# Minibinder mutants against a SnoaL-like domain-containing protein from Pseudomonadota

Target sequence: MTANLEALEQAYRRNGSLYARAMDANEPDLLDGVMTADAVIESPGAVMDGIAAIRACPGMLREMFQSTQHLVHNQTVEQLSDTEARGETYCTASHILPPSGEGQPYSALVWAIRYQDQLRLVDGVWKIAKRALVLDWTETRPVDFSGRQGA

Starting binder, the first reference: QKEEEILKKAKEKIKKMQEIFRGADGEFDVDELVEENKDKIKAKLDRLEKGGVDEETSVRAIFVAIFQLMMDEFNR

A model of the two together, with the target as the first chain:
């Protein structure tokens, strides 16, 4: 159990980083190694049911926001059986809003998130089978944004 | 006229999003949500026009505004 916990913690950390990269860099292919095929993400106002819906999320973020950053913070994870685990990940997701006018500062919509995760061991790989997004608070802040991801 | 086209395109993006992502408590009626918040949306459309924001960016801004209203409705 102890050696398995260390491996599980490393796998869960890697999953968090790859999920964030997939979303922020629009690399949906990375999600196949992070999420199970039947995975469900429950977020405020939307349920992403299955890997096809989840893979559509990075592109949708690009349609909505100028840029995003998902910062993956502290995690805890607990093995429940040989093939099942439960985890929690704190995340700060910043979204640069479309501008409201020329000469106006950009704004960032910031979500303070906890992901409450169920993981499953699939062919020797720990993957997220269910991710519930708990939105603890939001803030909107003026930011200086260079437009590096916009035209 | 121009604002009507921007709003129409933003609503289309929300409806496309709803086709891909299942609603947590069922589907919101986008047209009703927009009507219930029409003054707020009109004010944002006016600010975008006054601010010289191009159509593509304005559509995106209204899309995000409607999404935020959906989030507020879900969390009530």
């Amino acid at each position: 159990m102890t050696a398995n916990l260390e491996a599980l913690e490393q796998a869960y950390r890697r999953n968090g980083s790859l999920y964030a990269r997939a979303m922020d860099a629009n690399e949906p292919d990375l999600l196949d190694g992070v999420m199970t095929a039947d995975a469900v993400i429950e977020s405020p106002g939307a349920v992403m049911d299955g890997i096809a819906a989840i893979r559509a999320c990075p592109g949708m973020l690009r349609e909505m926001f100028q840029s995003t950053q998902h910062l993956v913070h502290n995690q805890t994870v607990e093995q429940l059986s040989d093939t099942e685990a439960r985890g929690e990940t704190y995340c700060t997701a910043s979204h640069i809003l479309p501008p409201s006018g020329e000469g106006q500062p950009y704004s960032a919509l910031v979500w303070a998130i906890r992901y409450q995760d169920q993981l499953r061991l699939v062919d020797g790989v720990w993957k997220i089978a269910k991710r519930a997004l708990v939105l603890d608070w939001t803030e909107t802040r003026p930011v200086d944004f260079s437009g590096r991801q916009g035209a | 006229q121009k604002e009507e086209e921007i709003l129409k395109k933003a609503k289309e993006k929300i409806k496309k999003m709803q086709e891909i992502f299942r609603g947590a408590d069922g589907e919101f009626d986008v047209d009703e949500l927009v009507e219930e918040n029409k003054d707020k949306i009109k004010a944002k459309l006016d600010r975008l026009e006054k601010g010289g924001v191009d159509e593509e960016t304005s559509v995106r801004a209204i899309f995000v505004a409607i999404f935020q209203l959906m989030m507020d409705e879900f969390n009530r």

All structures and binding effects described here were computed rather than measured.

## Arg47Glu/Ala61Val

Once Arg47Glu/Ala61Val was made in the binder, the predicted interaction was strengthened, and this mutant became the reference. In helix 2, Arg47 had only grazed target loop residue Ser100, whereas Glu47 hydrogen-bonded to it and packed against it. Val61 kept alanine's contact with target Pro98, offering more nonpolar surface. Either mutation could explain the gain.

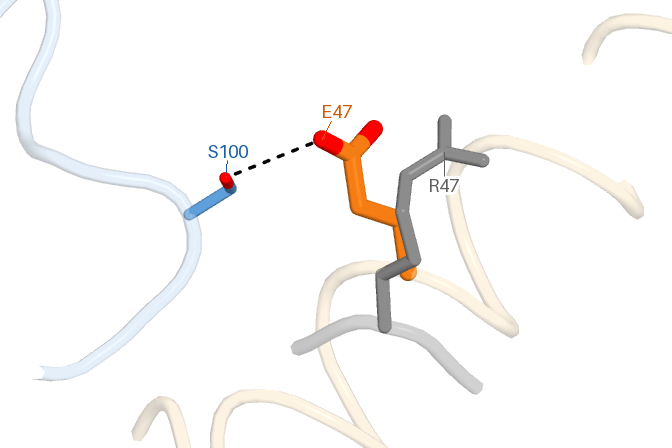
Arg47Glu beside target Ser100, with the old side chain gray, the new one orange and target residues blue. Each close-up shows one of several predicted models, with close polar atoms joined by dashes; the text follows the consensus of the predictions, so the two can differ.

## Phe21Tyr/Arg60Met/Val61Met/Phe63Ile

Set against the reference, Phe21Tyr/Arg60Met/Val61Met/Phe63Ile was far inferior in predicted binding. Tyr21 lost phenylalanine's packing on target Ala53 and Cys57, perhaps because a hydroxyl suited that nonpolar patch poorly. Methionine at binder position 60 could not reproduce arginine's hydrogen bonds to the target backbone. Met61 added contact with target Ser100, but Ile63 no longer reached target Met60.

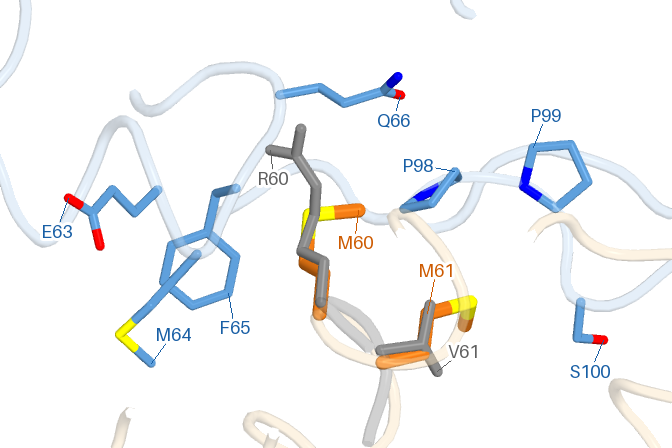
Arg60Met and Val61Met near target Met64, Phe65, Pro98 and Ser100.

## Ala24Phe/Val64Ile

For Ala24Phe/Val64Ile, binding probably deteriorated sharply. Phe24, in a binder loop, added target Ala46 to alanine's contact with Gly45. Ile64 met the same target residues as valine: Met64, Phe65 and Leu97. The contacts did not explain so large a loss, though the extra bulk may have caused crowding.

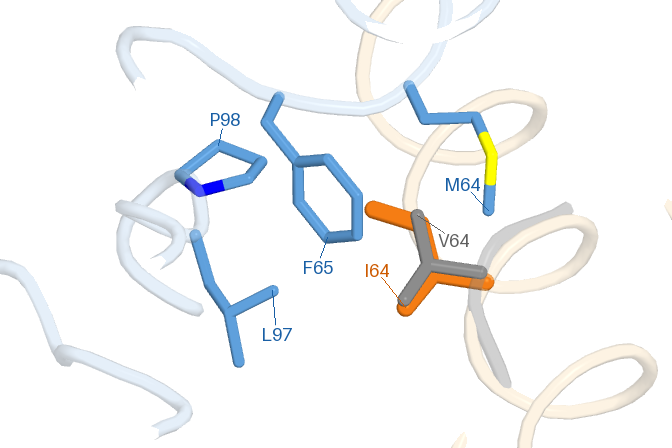
Val64Ile with target Met64, Phe65, Leu97 and Pro98.

## Glu47Asn/Phe67Tyr/Met70Leu

Judged against the reference, the modelled hold of Glu47Asn/Phe67Tyr/Met70Leu was looser. The shorter Asn47 gave up the hydrogen bond to target Ser100, a plausible cost. Tyr67 kept phenylalanine's packing on target Met64 and Trp111 but brought a polar group to those hydrophobic neighbours. Leu70 sat more closely on target Gly45 than methionine had.

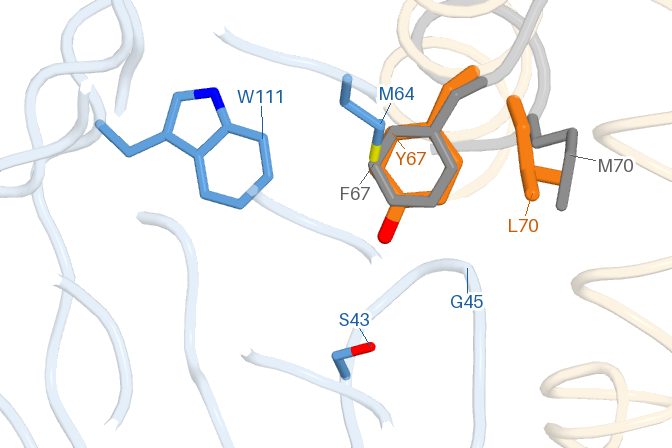
Phe67Tyr and Met70Leu with target Gly45, Met64 and Trp111.

## Met17Phe/Gly51Gln

The predicted outcome of Met17Phe/Gly51Gln was a large loss of binding. Phe17, in helix 1, kept contact with target Met60 and added Ala46. Gln51 packed on target Gly101, where glycine had merely brushed the loop, while binder Glu47 and Val53 lost their packing on Ser100. The new side chain may have nudged that loop away.

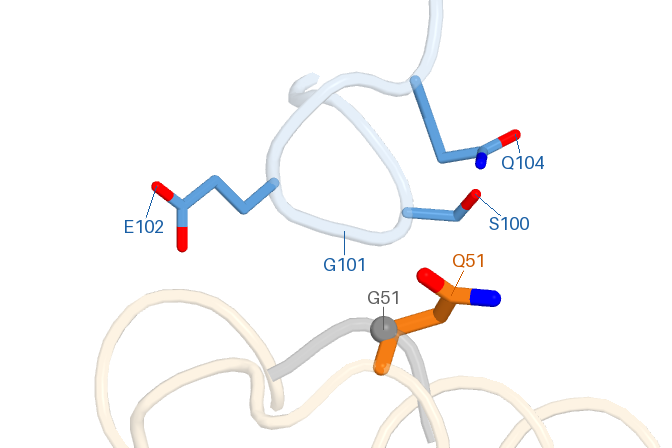
Gly51Gln beside target Ser100, Gly101 and Glu102.

## Gln18Met/Gly23Ala/Met71Val

With Gln18Met/Gly23Ala/Met71Val, the modelled complex seemed more tightly bound, and all three mutations were carried forward. Val71, in helix 3, packed on target Pro44 as well as Trp111, which methionine had already reached, suggesting that a compact side chain fitted well. Position 18 made no steady contact before or after, and Ala23 only skimmed target Gly45; either might have helped the binder's fold.

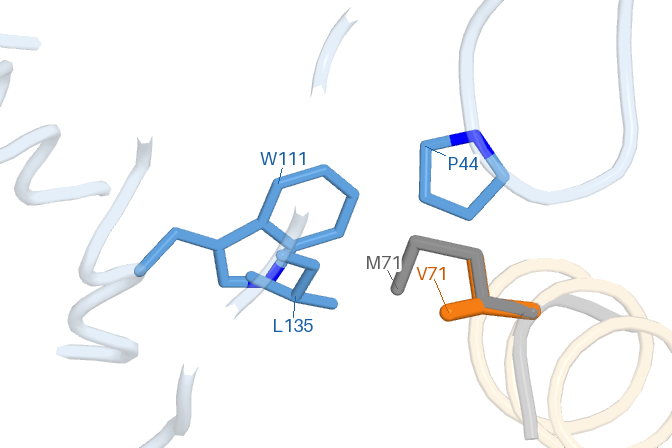
Met71Val with target Pro44, Trp111 and Leu135.

## Lys44Val/Arg60Met

Once Lys44Val/Arg60Met was made, the predicted interaction was undermined. Val44 lost only lysine's glancing contact with target Ser100. The binder's new Met60 still packed on target Met64 and Pro98 but lacked arginine's hydrogen bonds to the backbone of Glu63 and Phe65, the likelier cause.

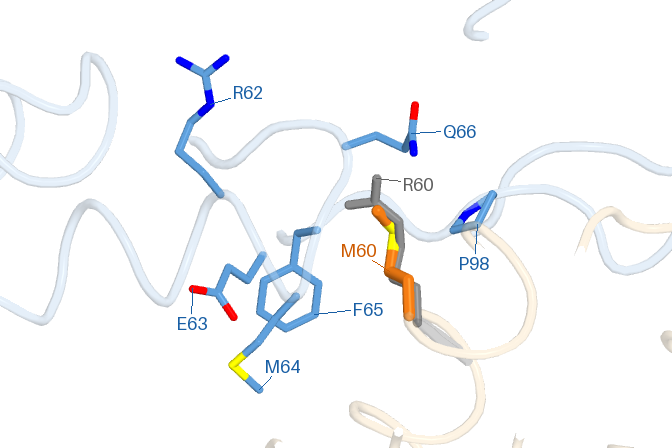
Arg60Met near target Glu63, Met64, Phe65 and Pro98.

## Ile20Met/Phe21Leu/Arg60Leu

Predicted binding of Ile20Met/Phe21Leu/Arg60Leu proved far inferior to that of the reference. Met20 shifted from target Ala53 to Ala56 and Met60. Phe21 had spanned target Ala46, Met48, Ala53 and Cys57, but leucine reached only Met48. Leu60 lost arginine's hydrogen bonds and its packing on target Pro98. Both leucines were probably too short and, at 60, too nonpolar.

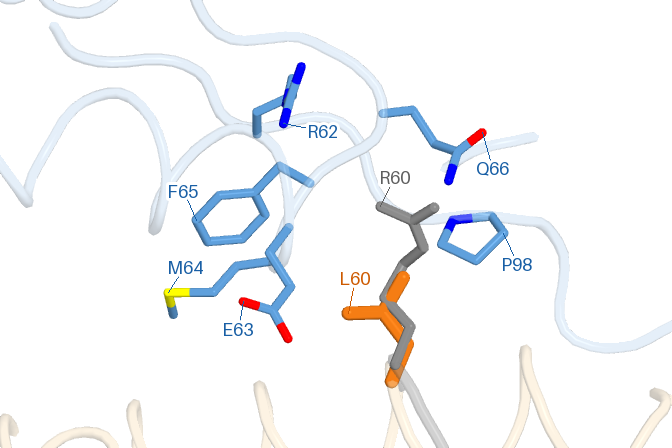
Arg60Leu near target Glu63, Met64, Phe65 and Pro98.

## Ala24Ile/Leu48Arg/Val53Met/Phe63Tyr

For Ala24Ile/Leu48Arg/Val53Met/Phe63Tyr, predicted binding deteriorated greatly. Ile24 kept the backbone hydrogen bond to target Gly45 and added packing on Ala46 and Val47. Arg48 largely lost leucine's contact with target Ser100, while Met53 retained valine's. Tyr63 reached target Glu63 besides Met64, and binder Arg60 lost its bond to Phe65. No single cause stood out.

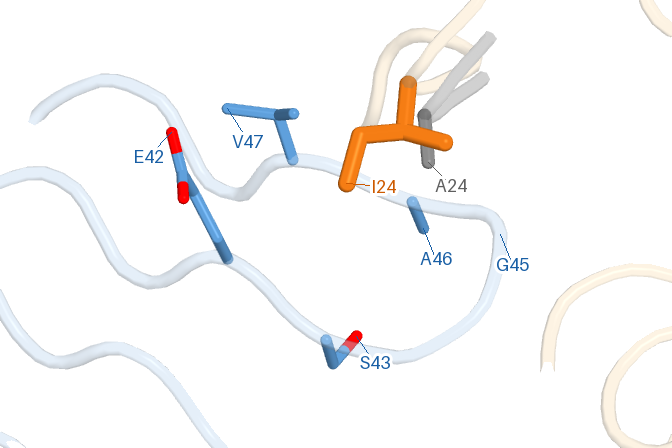
Ala24Ile alongside target Gly45, Ala46 and Val47.

## Arg22Lys/Lys44Tyr/Leu48Gln/Val71Gln

The computed hold of Arg22Lys/Lys44Tyr/Leu48Gln/Val71Gln was much looser than the reference's. Lys22 preserved the salt bridge to target Asp49 and the backbone bond to Val47, but no longer packed on Val47. Tyr44 made no steady contact, and Gln48 gained a hydrogen bond to target Ser100's backbone. Gln71 lost target Pro44 and put an amide against Trp111, possibly a poor exchange for hydrophobic packing.

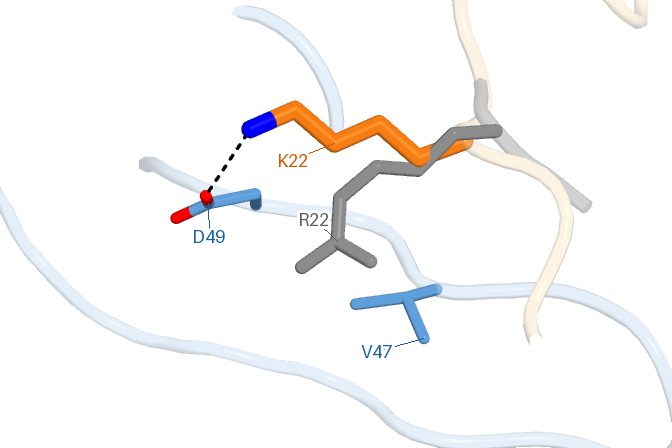
Arg22Lys with target Val47 and Asp49.

## Ile20Pro/Ala23Leu/Glu47Tyr/Gln68Asn

Ile20Pro/Ala23Leu/Glu47Tyr/Gln68Asn brought a large predicted loss of binding, and the mutant could not be placed reliably on the target. Previously, Ile20, Glu47 and Gln68 had packed on target Ala53, Ser100 and Leu109 respectively, with Ala23 grazing Gly45. Proline lacks a backbone amide hydrogen and may have disrupted helix 1.

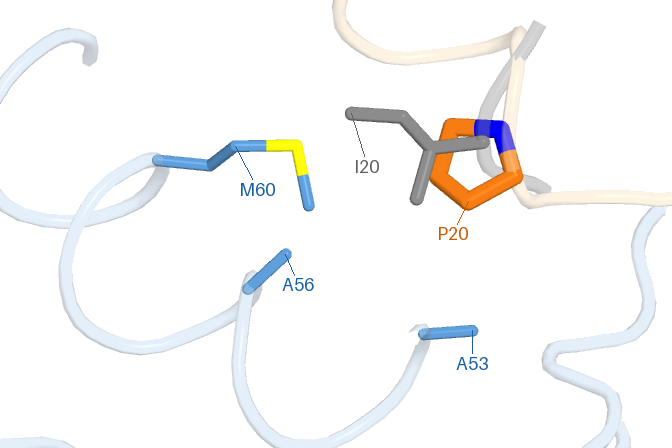
Ile20Pro near target Ala53, Ala56 and Met60.

## Lys8Arg/Ala24Pro/Leu48Val/Glu55Phe

With Lys8Arg/Ala24Pro/Leu48Val/Glu55Phe, the modelled complex seemed more tightly bound, making this the new reference. Pro24 gave up the backbone hydrogen bond to target Gly45 but packed on both Gly45 and Val47, and its ring may have stiffened the binder loop. Val48 kept leucine's contact with target Ser100. Positions 8 and 55 had no steady contacts either way. No mutation could be credited alone.

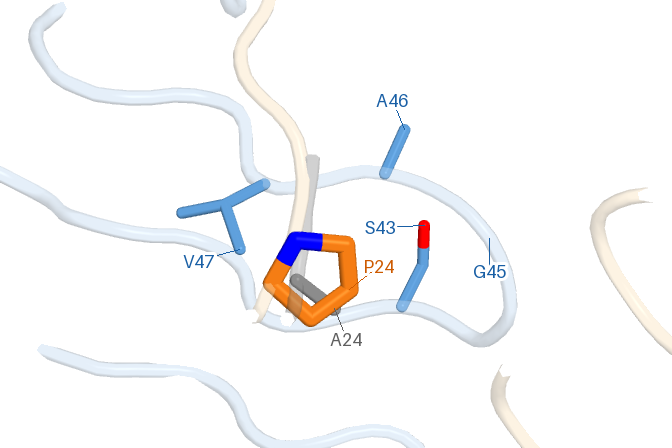
Ala24Pro alongside target Gly45, Ala46 and Val47.

## Thr57Gln/Gln68Ile/Met70Leu

Once Thr57Gln/Gln68Ile/Met70Leu was made, the predicted interaction stayed about level, and the reference was kept. Gln57 traded threonine's packing on target Pro99 for a hydrogen bond to its backbone. Ile68 packed on target Leu109 as glutamine had, and Leu70 settled on Gly45. Binder Gly51 lost its backbone bond to Glu102, so gains and losses may have cancelled.

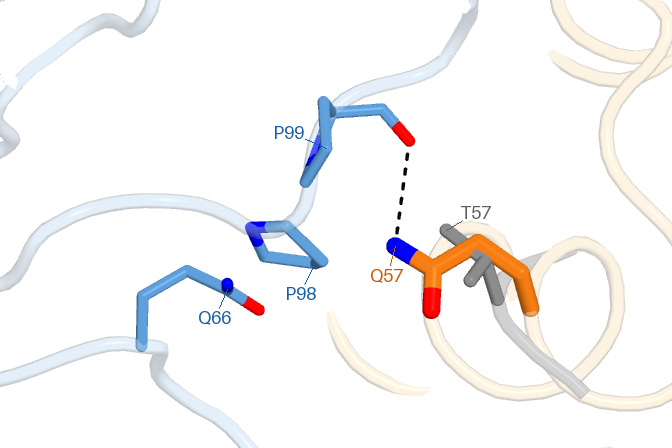
Thr57Gln near target Gln66, Pro98 and Pro99.

## Val53Ala/Thr57Gln/Met70Leu

Set against the reference, Val53Ala/Thr57Gln/Met70Leu was essentially indistinguishable in predicted binding and was not adopted. Ala53 exchanged valine's packing on target Ser100 and Gly101 for a backbone hydrogen bond to Ser100. Gln57 and Leu70 behaved as before, and binder Gly51 again lost its bond. This target loop apparently accepted either packing or hydrogen bonding.

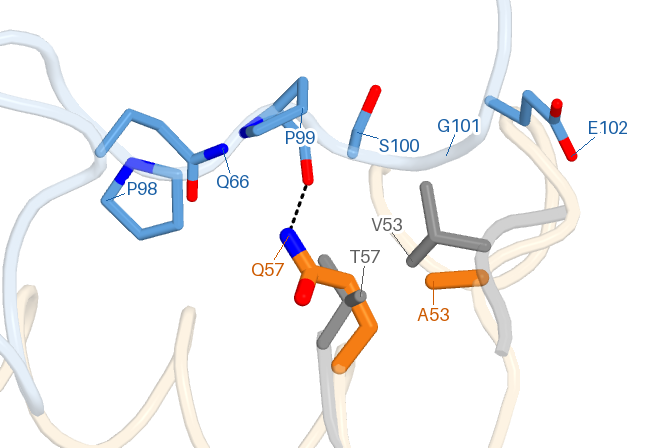
Val53Ala and Thr57Gln beside target Pro99, Ser100 and Gly101.

## Ile20Val/Glu47Arg/Arg60Tyr

For Ile20Val/Glu47Arg/Arg60Tyr, binding probably deteriorated severely. The smaller Val20 held target Ala53 but lost Ala56, while Arg47 maintained the hydrogen bond to Ser100. Tyr60 merely packed on target Glu63, forfeiting arginine's bonds to Glu63 and Gln66 and its contact with Pro98. A rigid ring seemed a poor substitute for a flexible hydrogen-bond donor.

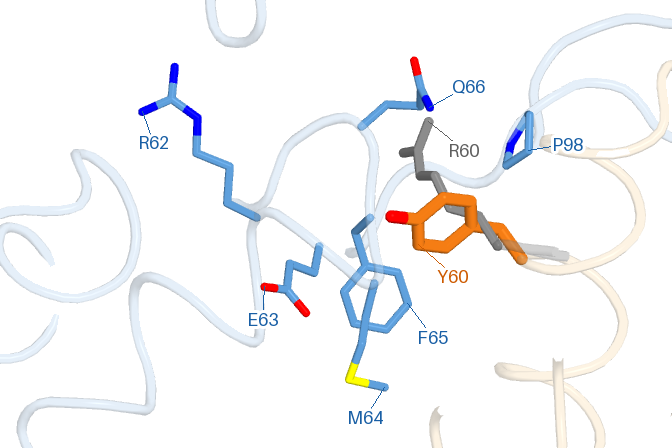
Arg60Tyr near target Glu63, Gln66 and Pro98.

## Arg22Val/Gly51Thr/Gly52Ser/Phe63Arg

Judged against the reference, the predicted hold of Arg22Val/Gly51Thr/Gly52Ser/Phe63Arg was far looser, with no trustworthy bound arrangement. Val22 could not form arginine's salt bridge to target Asp49, and Arg63 introduced charge where phenylalanine had packed on target Met64. Thr51 and Ser52 replaced glycines beside target Glu102, possibly straining the binder's turn.

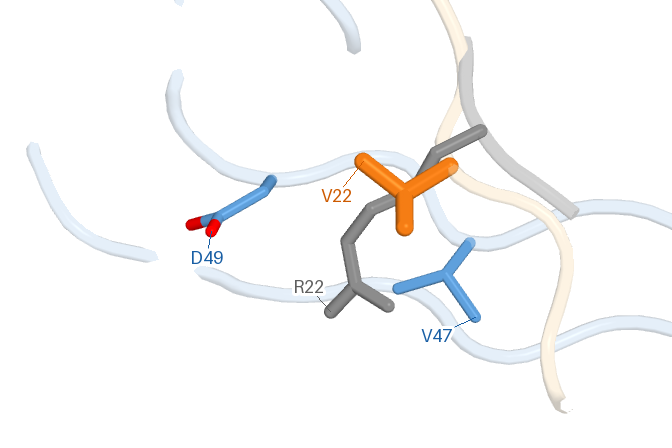
Arg22Val with target Val47 and Asp49.

## Overall best design

The best design combined Arg47Glu/Ala61Val, Gln18Met/Gly23Ala/Met71Val and Lys8Arg/Ala24Pro/Leu48Val/Glu55Phe. It was predicted to bind far better than the starting binder, through a confidently modelled interface.

Final sequence: QKEEEILRKAKEKIKKMMEIFRAPDGEFDVDELVEENKDKIKAKLDEVEKGGVDFETSVRVIFVAIFQLMVDEFNR

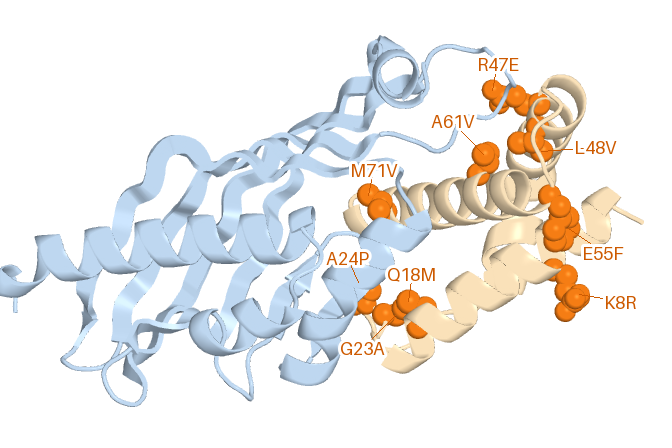
The final complex, with the target pale blue, the binder pale orange and side chains that differ from the start as orange spheres.

## What the predictions favored

The predictions favored a largely hydrophobic interface with a few polar anchors, though mutations always came in groups, so individual preferences remained inferences. Binder Phe21 covered target Ala46, Met48, Ala53 and Cys57, supported by Met17 and Ile20. Binder Phe63, Val64, Phe67 and Val71 supplied nonpolar packing across target Met64, Phe65, Trp111 and Pro44.

The anchors were binder Arg22, paired with target Asp49, and Arg60, hydrogen-bonded around target Glu63 and Gln66. The target loop from Pro98 to Glu102 suited a hydrogen-bonding Glu47, compact valines at 48 and 61, and glycine at 51. Proline fitted binder position 24, while 53, 57, 68 and 70 tolerated some change.

The predictions argued against replacing Arg60 or Phe21, adding bulky side chains at 24 or 51, putting proline in helix 1, and introducing polar groups at 63, 67 or 71.